Designing a nanobody against a bacterial HicA family toxin

The site on this target, a HicA family toxin from a bacterial type II toxin-antitoxin system, poses a problem of mixed chemistry. A helix lies beside beta strands, and hydrophobic side chains are interspersed with glutamates, lysines and histidines. A binder has to cover nonpolar surface without stripping polar groups of water and leaving them unpaired. Binding was never measured, and all structures and outcomes here were computed.

Target sequence: MRKVEINRDKTYSSSELIKILEADGWQIHKVEGSHHQFKHPTKKGKVTVKHPDKNVPLPTTRAIWKQAGLL

Starting nanobody sequence: ELQLVESGGGLVQAGGSLTVSCAASGSGVHIFNEGWSRQAPGKERELVAEIGLLDTTNYADTVKGRFTISRDNAKNTLYLQMNSLKPEDTAMYYCAALALYEGEKEVKRYWGQGTQVTVSG

The predicted pose of the binder on its target:
Amino acid sequence: MRKVEINRDKTYSSSELIKILEADGWQIHKVEGSHHQFKHPTKKGKVTVKHPDKNVPLPTTRAIWKQAGLL
Amino acid sequence: ELQLVESGGGLVQAGGSLTVSCAASGSGVHIFNEGWSRQAPGKERELVAEIGLLDTTNYADTVKGRFTISRDNAKNTLYLQMNSLKPEDTAMYYCAALALYEGEKEVKRYWGQGTQVTVSG
Repeated sequence: MRKVEINRDKTYSSSELIKILEADGWQIHKVEGSHHQFKHPTKKGKVTVKHPDKNVPLPTTRAIWKQAGLL
Repeated sequence: ELQLVESGGGLVQAGGSLTVSCAASGSGVHIFNEGWSRQAPGKERELVAEIGLLDTTNYADTVKGRFTISRDNAKNTLYLQMNSLKPEDTAMYYCAALALYEGEKEVKRYWGQGTQVTVSG
């Protein structure tokens, strides 16, 4: 797994979120419309990202980080 | 159905270079991620390099700076350029893709049959 860094006070685009998730080892698992669901080989749970989305609001960004175990 | 066929493996001297290729064929499918894994005798298969769904590349630490993954979308072919090869790079190299067929929701992993790379000397 690659080391990843996030800024908990920054909003991110969905593209930025996906790049960080993939660097942390999350892999695309399901796609339903715009909803892209990721799973990790060694972490429990799933992370869902609406993509494309130019600016993911801060509460949603933080929820994604928590789901990914990065907060 | 998506098929992945590796080629370009062979015997090469230590310090040498080799390019392996993976030709993808199939219709009605979208490829998200693709990459190379390798398995040496008596070892587990390990990820070597990958291209993510937004074209970011990731490399295993053991090959970083020596190997380069690339894709030619017009030819539907994935490449791995391997430079400064070492005997410990000897392995079966497998192409893999995460892909989704039209009308389906679940992304699935597809593997090729592998191509042997042997580094002597």

Numbering is sequential along each chain and follows no antibody scheme. Each variant was made from the template, meaning the best design so far, and compared with it.

In the starting nanobody, CDR2 faced the target's helix, with L53 against target I18 and F38, and L54 against target S15, I18 and K19. In CDR1, F32 touched target I28 and V31, and N33 hydrogen-bonded to target E22. CDR3 ran along the target strand from Q27 to E32, pairing with its backbone through binder K105 and V107.

The first variant, V107->Q in CDR3, scored far below the starting design. The valine had rested against target I28 and H29 and shared a backbone hydrogen bond with H29. With glutamine, the nanobody could not be placed reliably. A longer, polar side chain probably suited this spot less well than compact, strand-favoring valine.

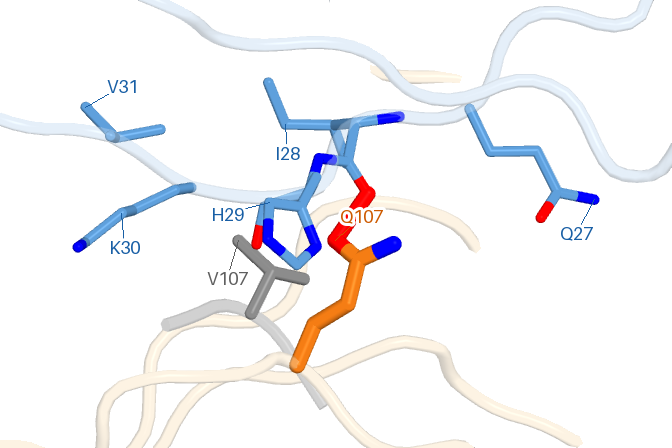
V107->Q beside the target strand from Q27 to V31, with the old side chain in gray, the new one in orange and target residues in blue. Dashes in these pictures mark polar contacts in a single prediction; some don't hold up in repeat predictions, and the text doesn't count them.

With L54->N + T56->Q + L100->W, predicted affinity decreased sharply, and no dependable binding geometry emerged. Binder L54 had lain along the target helix, T56 had grazed target K19, and L100 had covered target V31. Lost hydrophobic contact on the helix or crowding at the strand could have been responsible, but the substitutions were not separated.

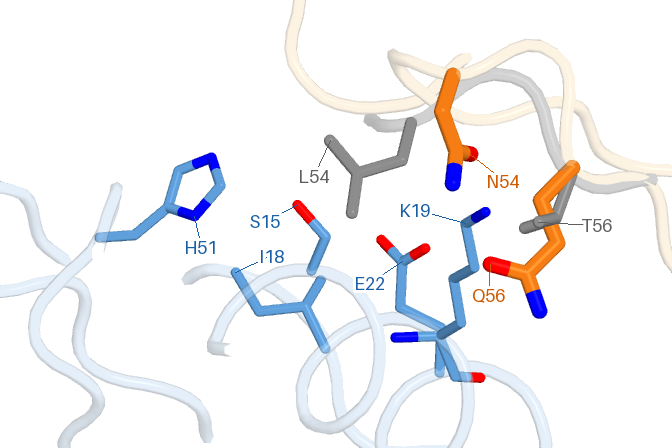
L54->N + T56->Q, overlaid on the template's pose, near target S15, I18, K19 and E22.

N33->R + L53->K + E106->T also underperformed badly in silico. In the template, N33 had bonded to target E22, L53 had met target I18 and F38, and E106 had leaned on target H29. The variant's position was too uncertain to assign contacts. A lysine charge beside hydrophobic I18 and F38 was one plausible cause.

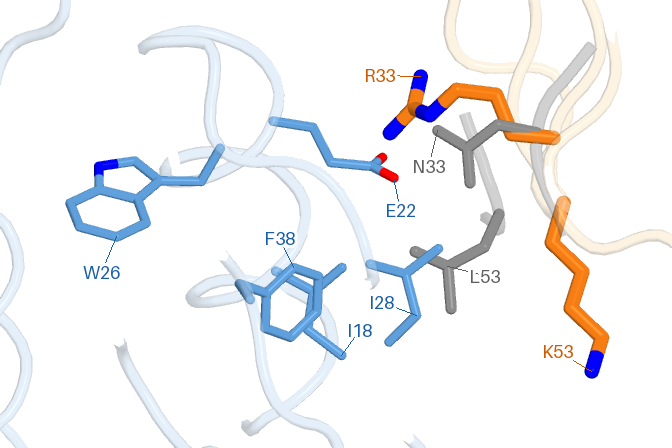
N33->R + L53->K, overlaid on the template's pose, with target I18, E22, I28 and F38.

L53->W in CDR2 was predicted to stabilize the complex and was carried forward. Tryptophan kept the leucine's contacts with target I18 and F38 and its backbone hydrogen bond to E22, while also reaching target I28, H36 and H51. The broad indole ring apparently filled the space between helix and strands more completely.

The surroundings shifted too. Binder E50 gained a hydrogen bond to target Q27, and binder T56 and the L54 backbone bonded to target E22. Binder N33 let go of target E22, F32 of target V31, and L98 of target I28.

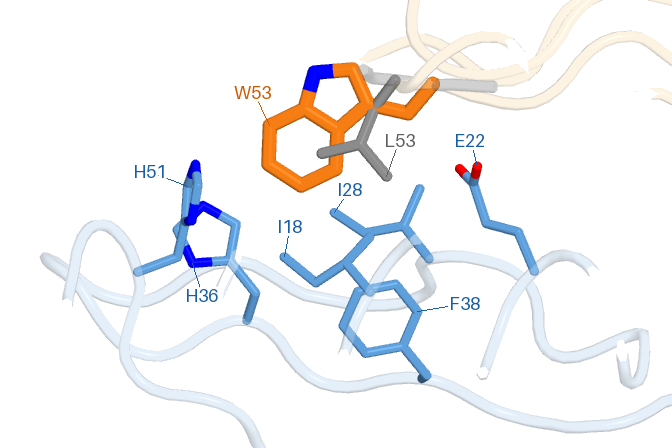
L53->W among target I18, E22, I28, H36, F38 and H51.

N33->S + G52->Y + K105->T scored above that design and became the template in turn. Binder N33 had by now been only brushing the target, and serine made no lasting contact. Tyrosine lay against target E22, which glycine had scarcely reached. Threonine kept the backbone hydrogen bond to target V31 and the contact with E32, but gave up the lysine's salt bridge to that glutamate.

Elsewhere, binder F32 regained target V31, T56 settled against target K19, and E50 lost its bond to target Q27. Binder W53 left target I28 and exchanged its backbone bond to E22 for a side-chain one. The tyrosine's added surface or threonine's preference for strands may have helped, though no single substitution could be credited.

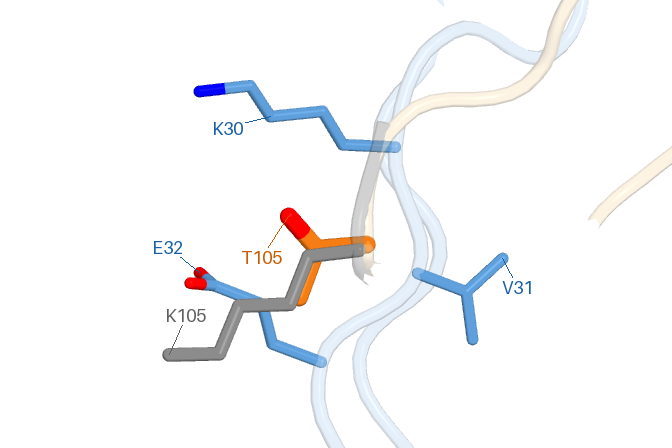
K105->T beside target K30, V31 and E32.

The reversion W53->L was predicted to be severely damaging. Tryptophan had touched target I18, H36 and H51 and bonded to E22, whereas leucine held no consistent contact, and binder T56 slipped off target K19. Leucine had reached the target in the starting design, so its fit seemed to depend on its neighbors.

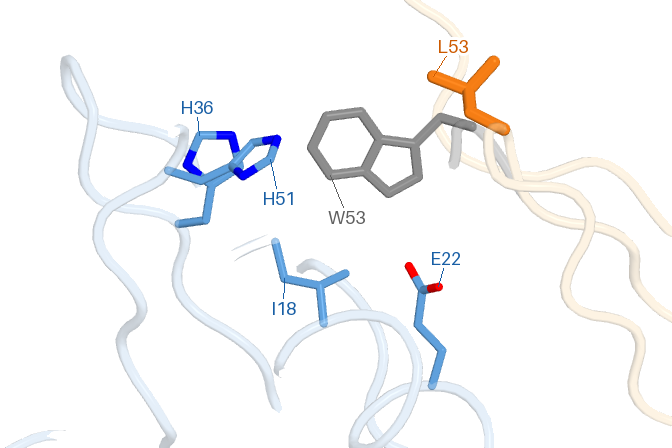
W53->L with target I18, E22, H36 and H51.

F32->W + T56->Y + V107->A scored far below the template and gave no trustworthy placement. Binder F32 had covered target I28 and V31, T56 had met target K19, and V107 had sat on target I28 and H29. The larger aromatics may have crowded the interface, or alanine may have left a gap over the strand.

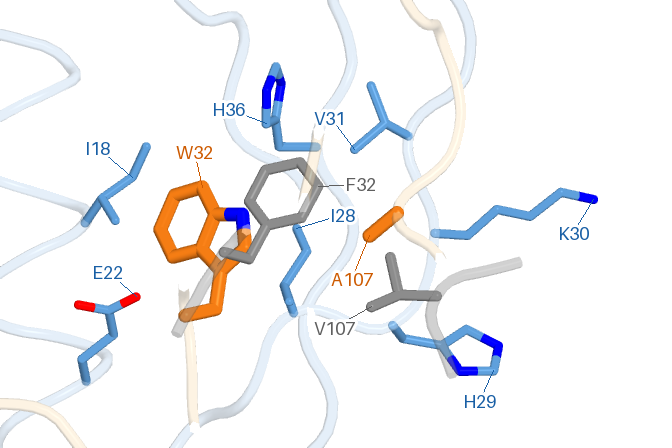
F32->W + V107->A near target I28, H29, V31 and H36.

For L54->F + L100->F + E104->K, the result was a large decrease in predicted affinity. Binder F54 kept target S15 and I18 but traded K19 for H51. F100 touched target V31 as leucine had, and position 104 still only skimmed it. Binder W53 lost its bond to target E22 and T56 its contact with target K19, although L98 picked up target I28 and V107 picked up target K30. The losses clustered on the helix, suggesting a poorer seating of CDR2.

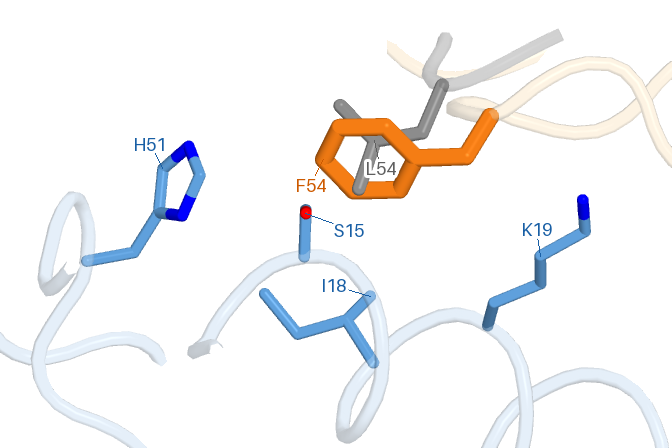
L54->F beside target S15, I18, K19 and H51.

T56->P was predicted to destabilize the complex greatly. The threonine's contact with target K19 disappeared, and a new salt bridge from binder D55 to target R2 did not compensate. Proline restricts the backbone and lacks an amide hydrogen, so it may have distorted the loop carrying W53 and L54.

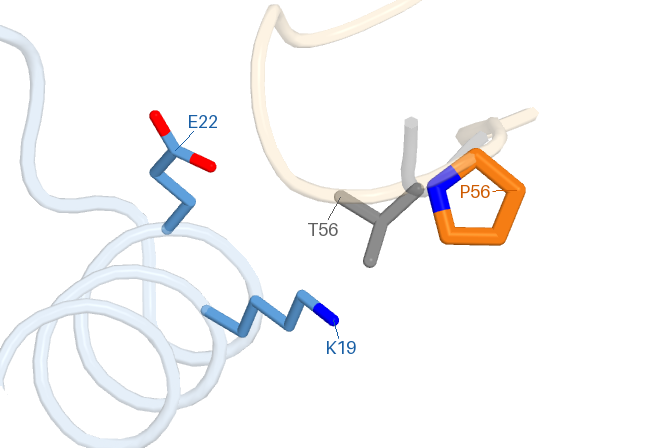
T56->P near target K19 and E22.

V107->L underperformed the template by a wide margin in silico. Where valine had fitted against target I28 and H29 and paired with the H29 backbone, leucine yielded no credible docked arrangement. Taken with the glutamine result, this implied that hydrophobicity alone was insufficient, and that valine's size and beta branching mattered.

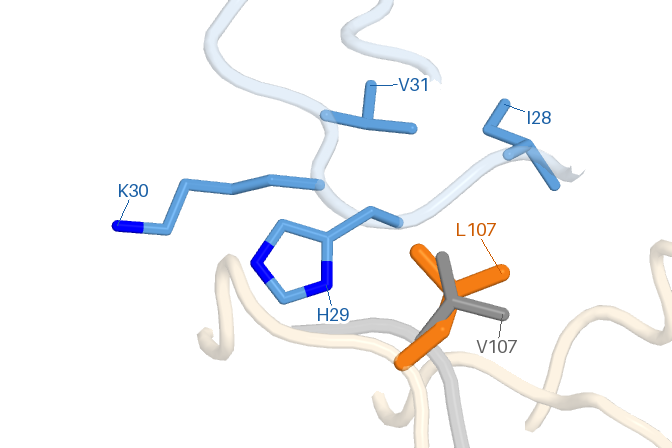
V107->L beside target I28, H29, K30 and V31.

L54->Y + D55->G + A99->G scored below the template. Tyrosine retained target S15, I18 and K19, adding a hydrogen bond to target H51 and a backbone bond to E22. Binder W53 switched to bonding E22 through its backbone, while F32 lost target V31 and T56 lost target K19. Positions 55 and 99 had no persistent contact before or after. The contacts did not clearly explain the decline, which may have reflected looser loops from the glycines.

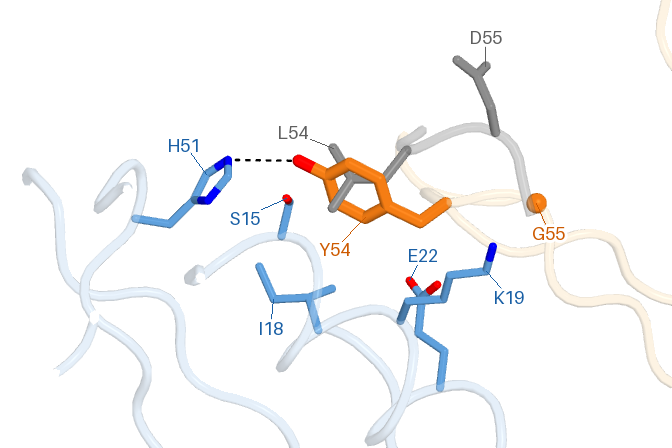
L54->Y + D55->G with target S15, I18, K19, E22 and H51.

L100->D caused a steep decrease in predicted affinity and left the nanobody's position unresolved. Leucine had made a hydrophobic contact with target V31. Aspartate is shorter and costly to remove from water, and a valine side chain offers its charge no partner, which probably accounted for the loss.

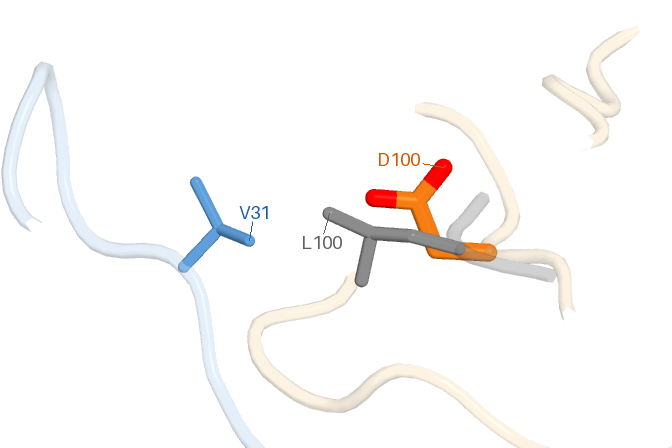
L100->D, overlaid on the template's pose, next to target V31.

With L54->M, predicted affinity increased, and this variant became the template. Methionine kept the contacts with target S15, I18 and K19, and its backbone bonded to target E22. Binder W53 regained target F38 and moved its E22 bond from side chain to backbone, while F32 lost target V31 and T56 lost target K19. The variant containing Y54 had shown much the same shifts without the F38 contact, so the backbone bonds alone were an unlikely explanation. Flexible, unbranched methionine may have followed the helix while letting the tryptophan settle more fully.

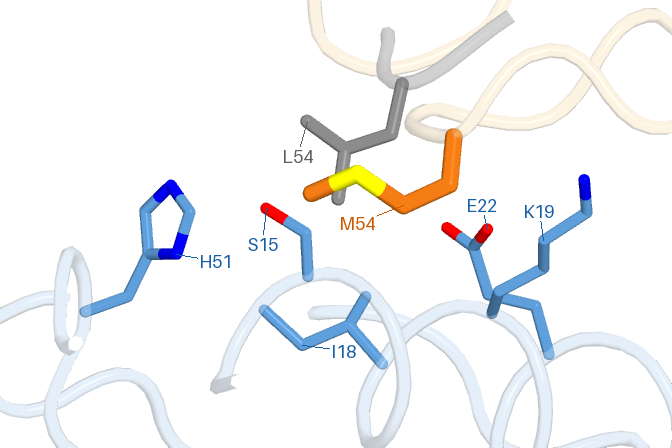
L54->M among target S15, I18, K19, E22 and H51.

F32->I + Y52->K + M54->N was predicted to be highly damaging, with no well-defined complex. Binder F32 had contacted target I28, Y52 had lain against target E22, and M54 had stretched along the helix. Removing so much aromatic and nonpolar surface at once was a likely cause.

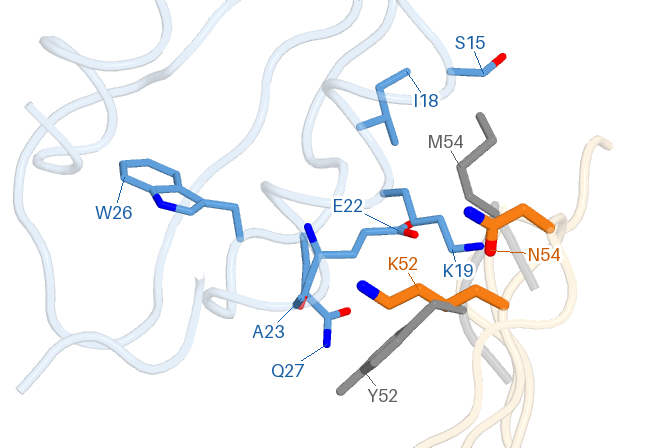
M54->N + Y52->K, overlaid on the template's pose, near target S15, I18, K19, E22 and Q27.

L100->Y underperformed the template in silico. Tyrosine still met target V31, binder F32 recovered its own contact with that residue, and V107 gained target K30. These contacts did not account for the result, though an aliphatic side chain may simply have matched the valine better than a ring.

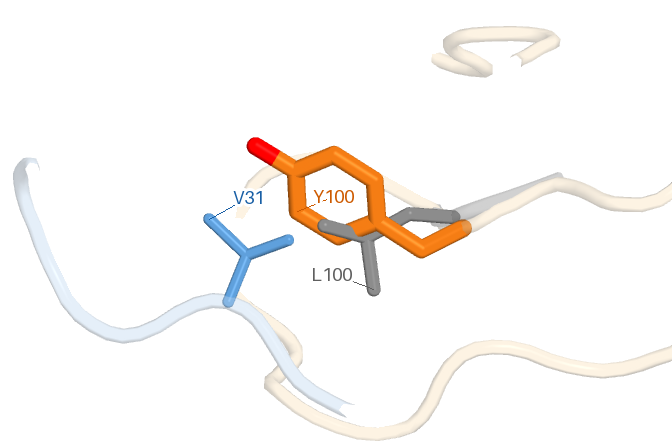
L100->Y next to target V31.

Y52->L + M54->E + L98->K scored far below the template. Leucine kept the tyrosine's contact with target E22 and added Q27. Glutamate preserved the methionine's contacts and added a backbone bond to target K19, while lysine hydrogen-bonded to target Q27, which L98 had rested against. The contacts gave no obvious reason for the drop, but partly burying new charges could have cost more than the added bonds repaid.

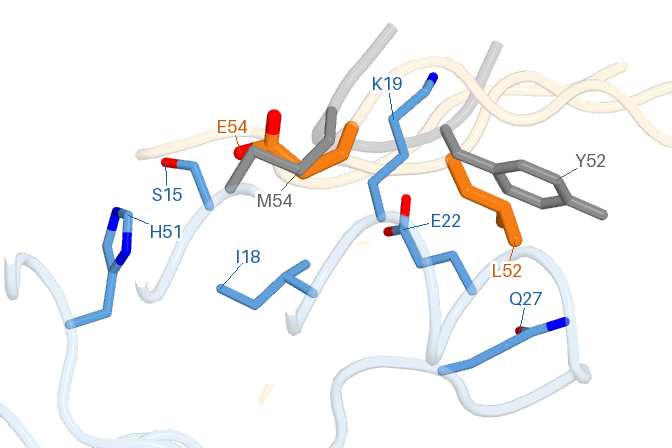
M54->E + Y52->L with target S15, I18, K19, E22 and Q27.

W53->Q was predicted to destabilize the complex severely. Glutamine touched target I18 and hydrogen-bonded to E22 but lost H36, F38 and H51, although binder F32 regained target V31. As with leucine, the smaller side chain apparently could not stand in for a ring spanning the target's aromatic residues.

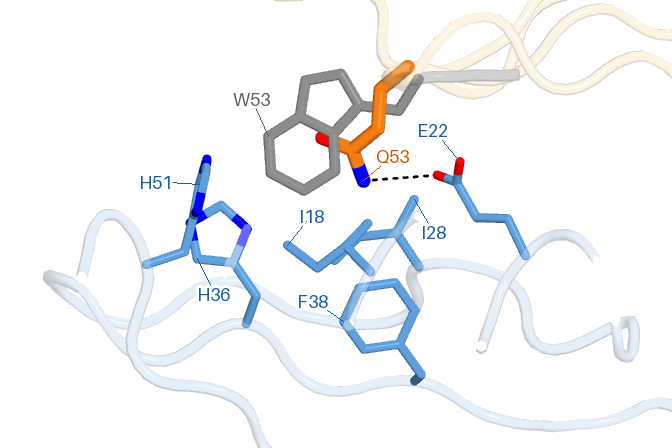
W53->Q among target I18, E22, H36, F38 and H51.

The best design overall carried N33->S + G52->Y + L53->W + L54->M + K105->T. It scored far above the starting nanobody, and its interface was predicted with confidence.

Final sequence: ELQLVESGGGLVQAGGSLTVSCAASGSGVHIFSEGWSRQAPGKERELVAEIYWMDTTNYADTVKGRFTISRDNAKNTLYLQMNSLKPEDTAMYYCAALALYEGETEVKRYWGQGTQVTVSG

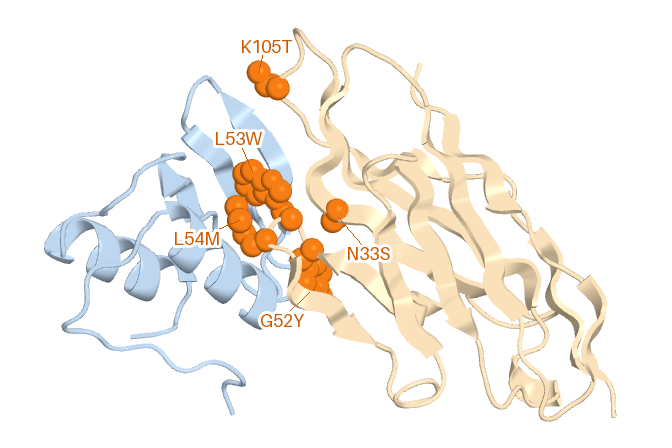
The whole final complex, with the target in pale blue, the binder in pale orange and side chains that differ from the start as orange spheres.

The predictions favored a binder that covered the helix with CDR2 and paired with the strand through CDR3. In CDR2, the clearest preference was for tryptophan at 53, spanning target I18, H36, F38 and H51. Position 54 did best with flexible, nonpolar methionine along target S15, I18 and K19. The backbone at both positions bonded to target E22, with binder Y52 alongside. In CDR3, the predictions favored small, beta-branched valine at 107 over target I28 and H29, and aliphatic leucine at 100 against target V31. Backbone pairing at binder 105 and 107 persisted, whereas the salt bridge to target E32 appeared dispensable. Binder F32 on target I28, and L98 and R109 at target Q27, completed the interface.

The substitutions to avoid, by these predictions, were a smaller residue at 53, a longer one at 107, aspartate or an aromatic ring at 100, and proline at 56. Polar or aromatic residues at 54 also fared poorly, though only in combination with other changes. Extra contacts and hydrogen bonds were not in themselves a reliable guide to higher predicted affinity.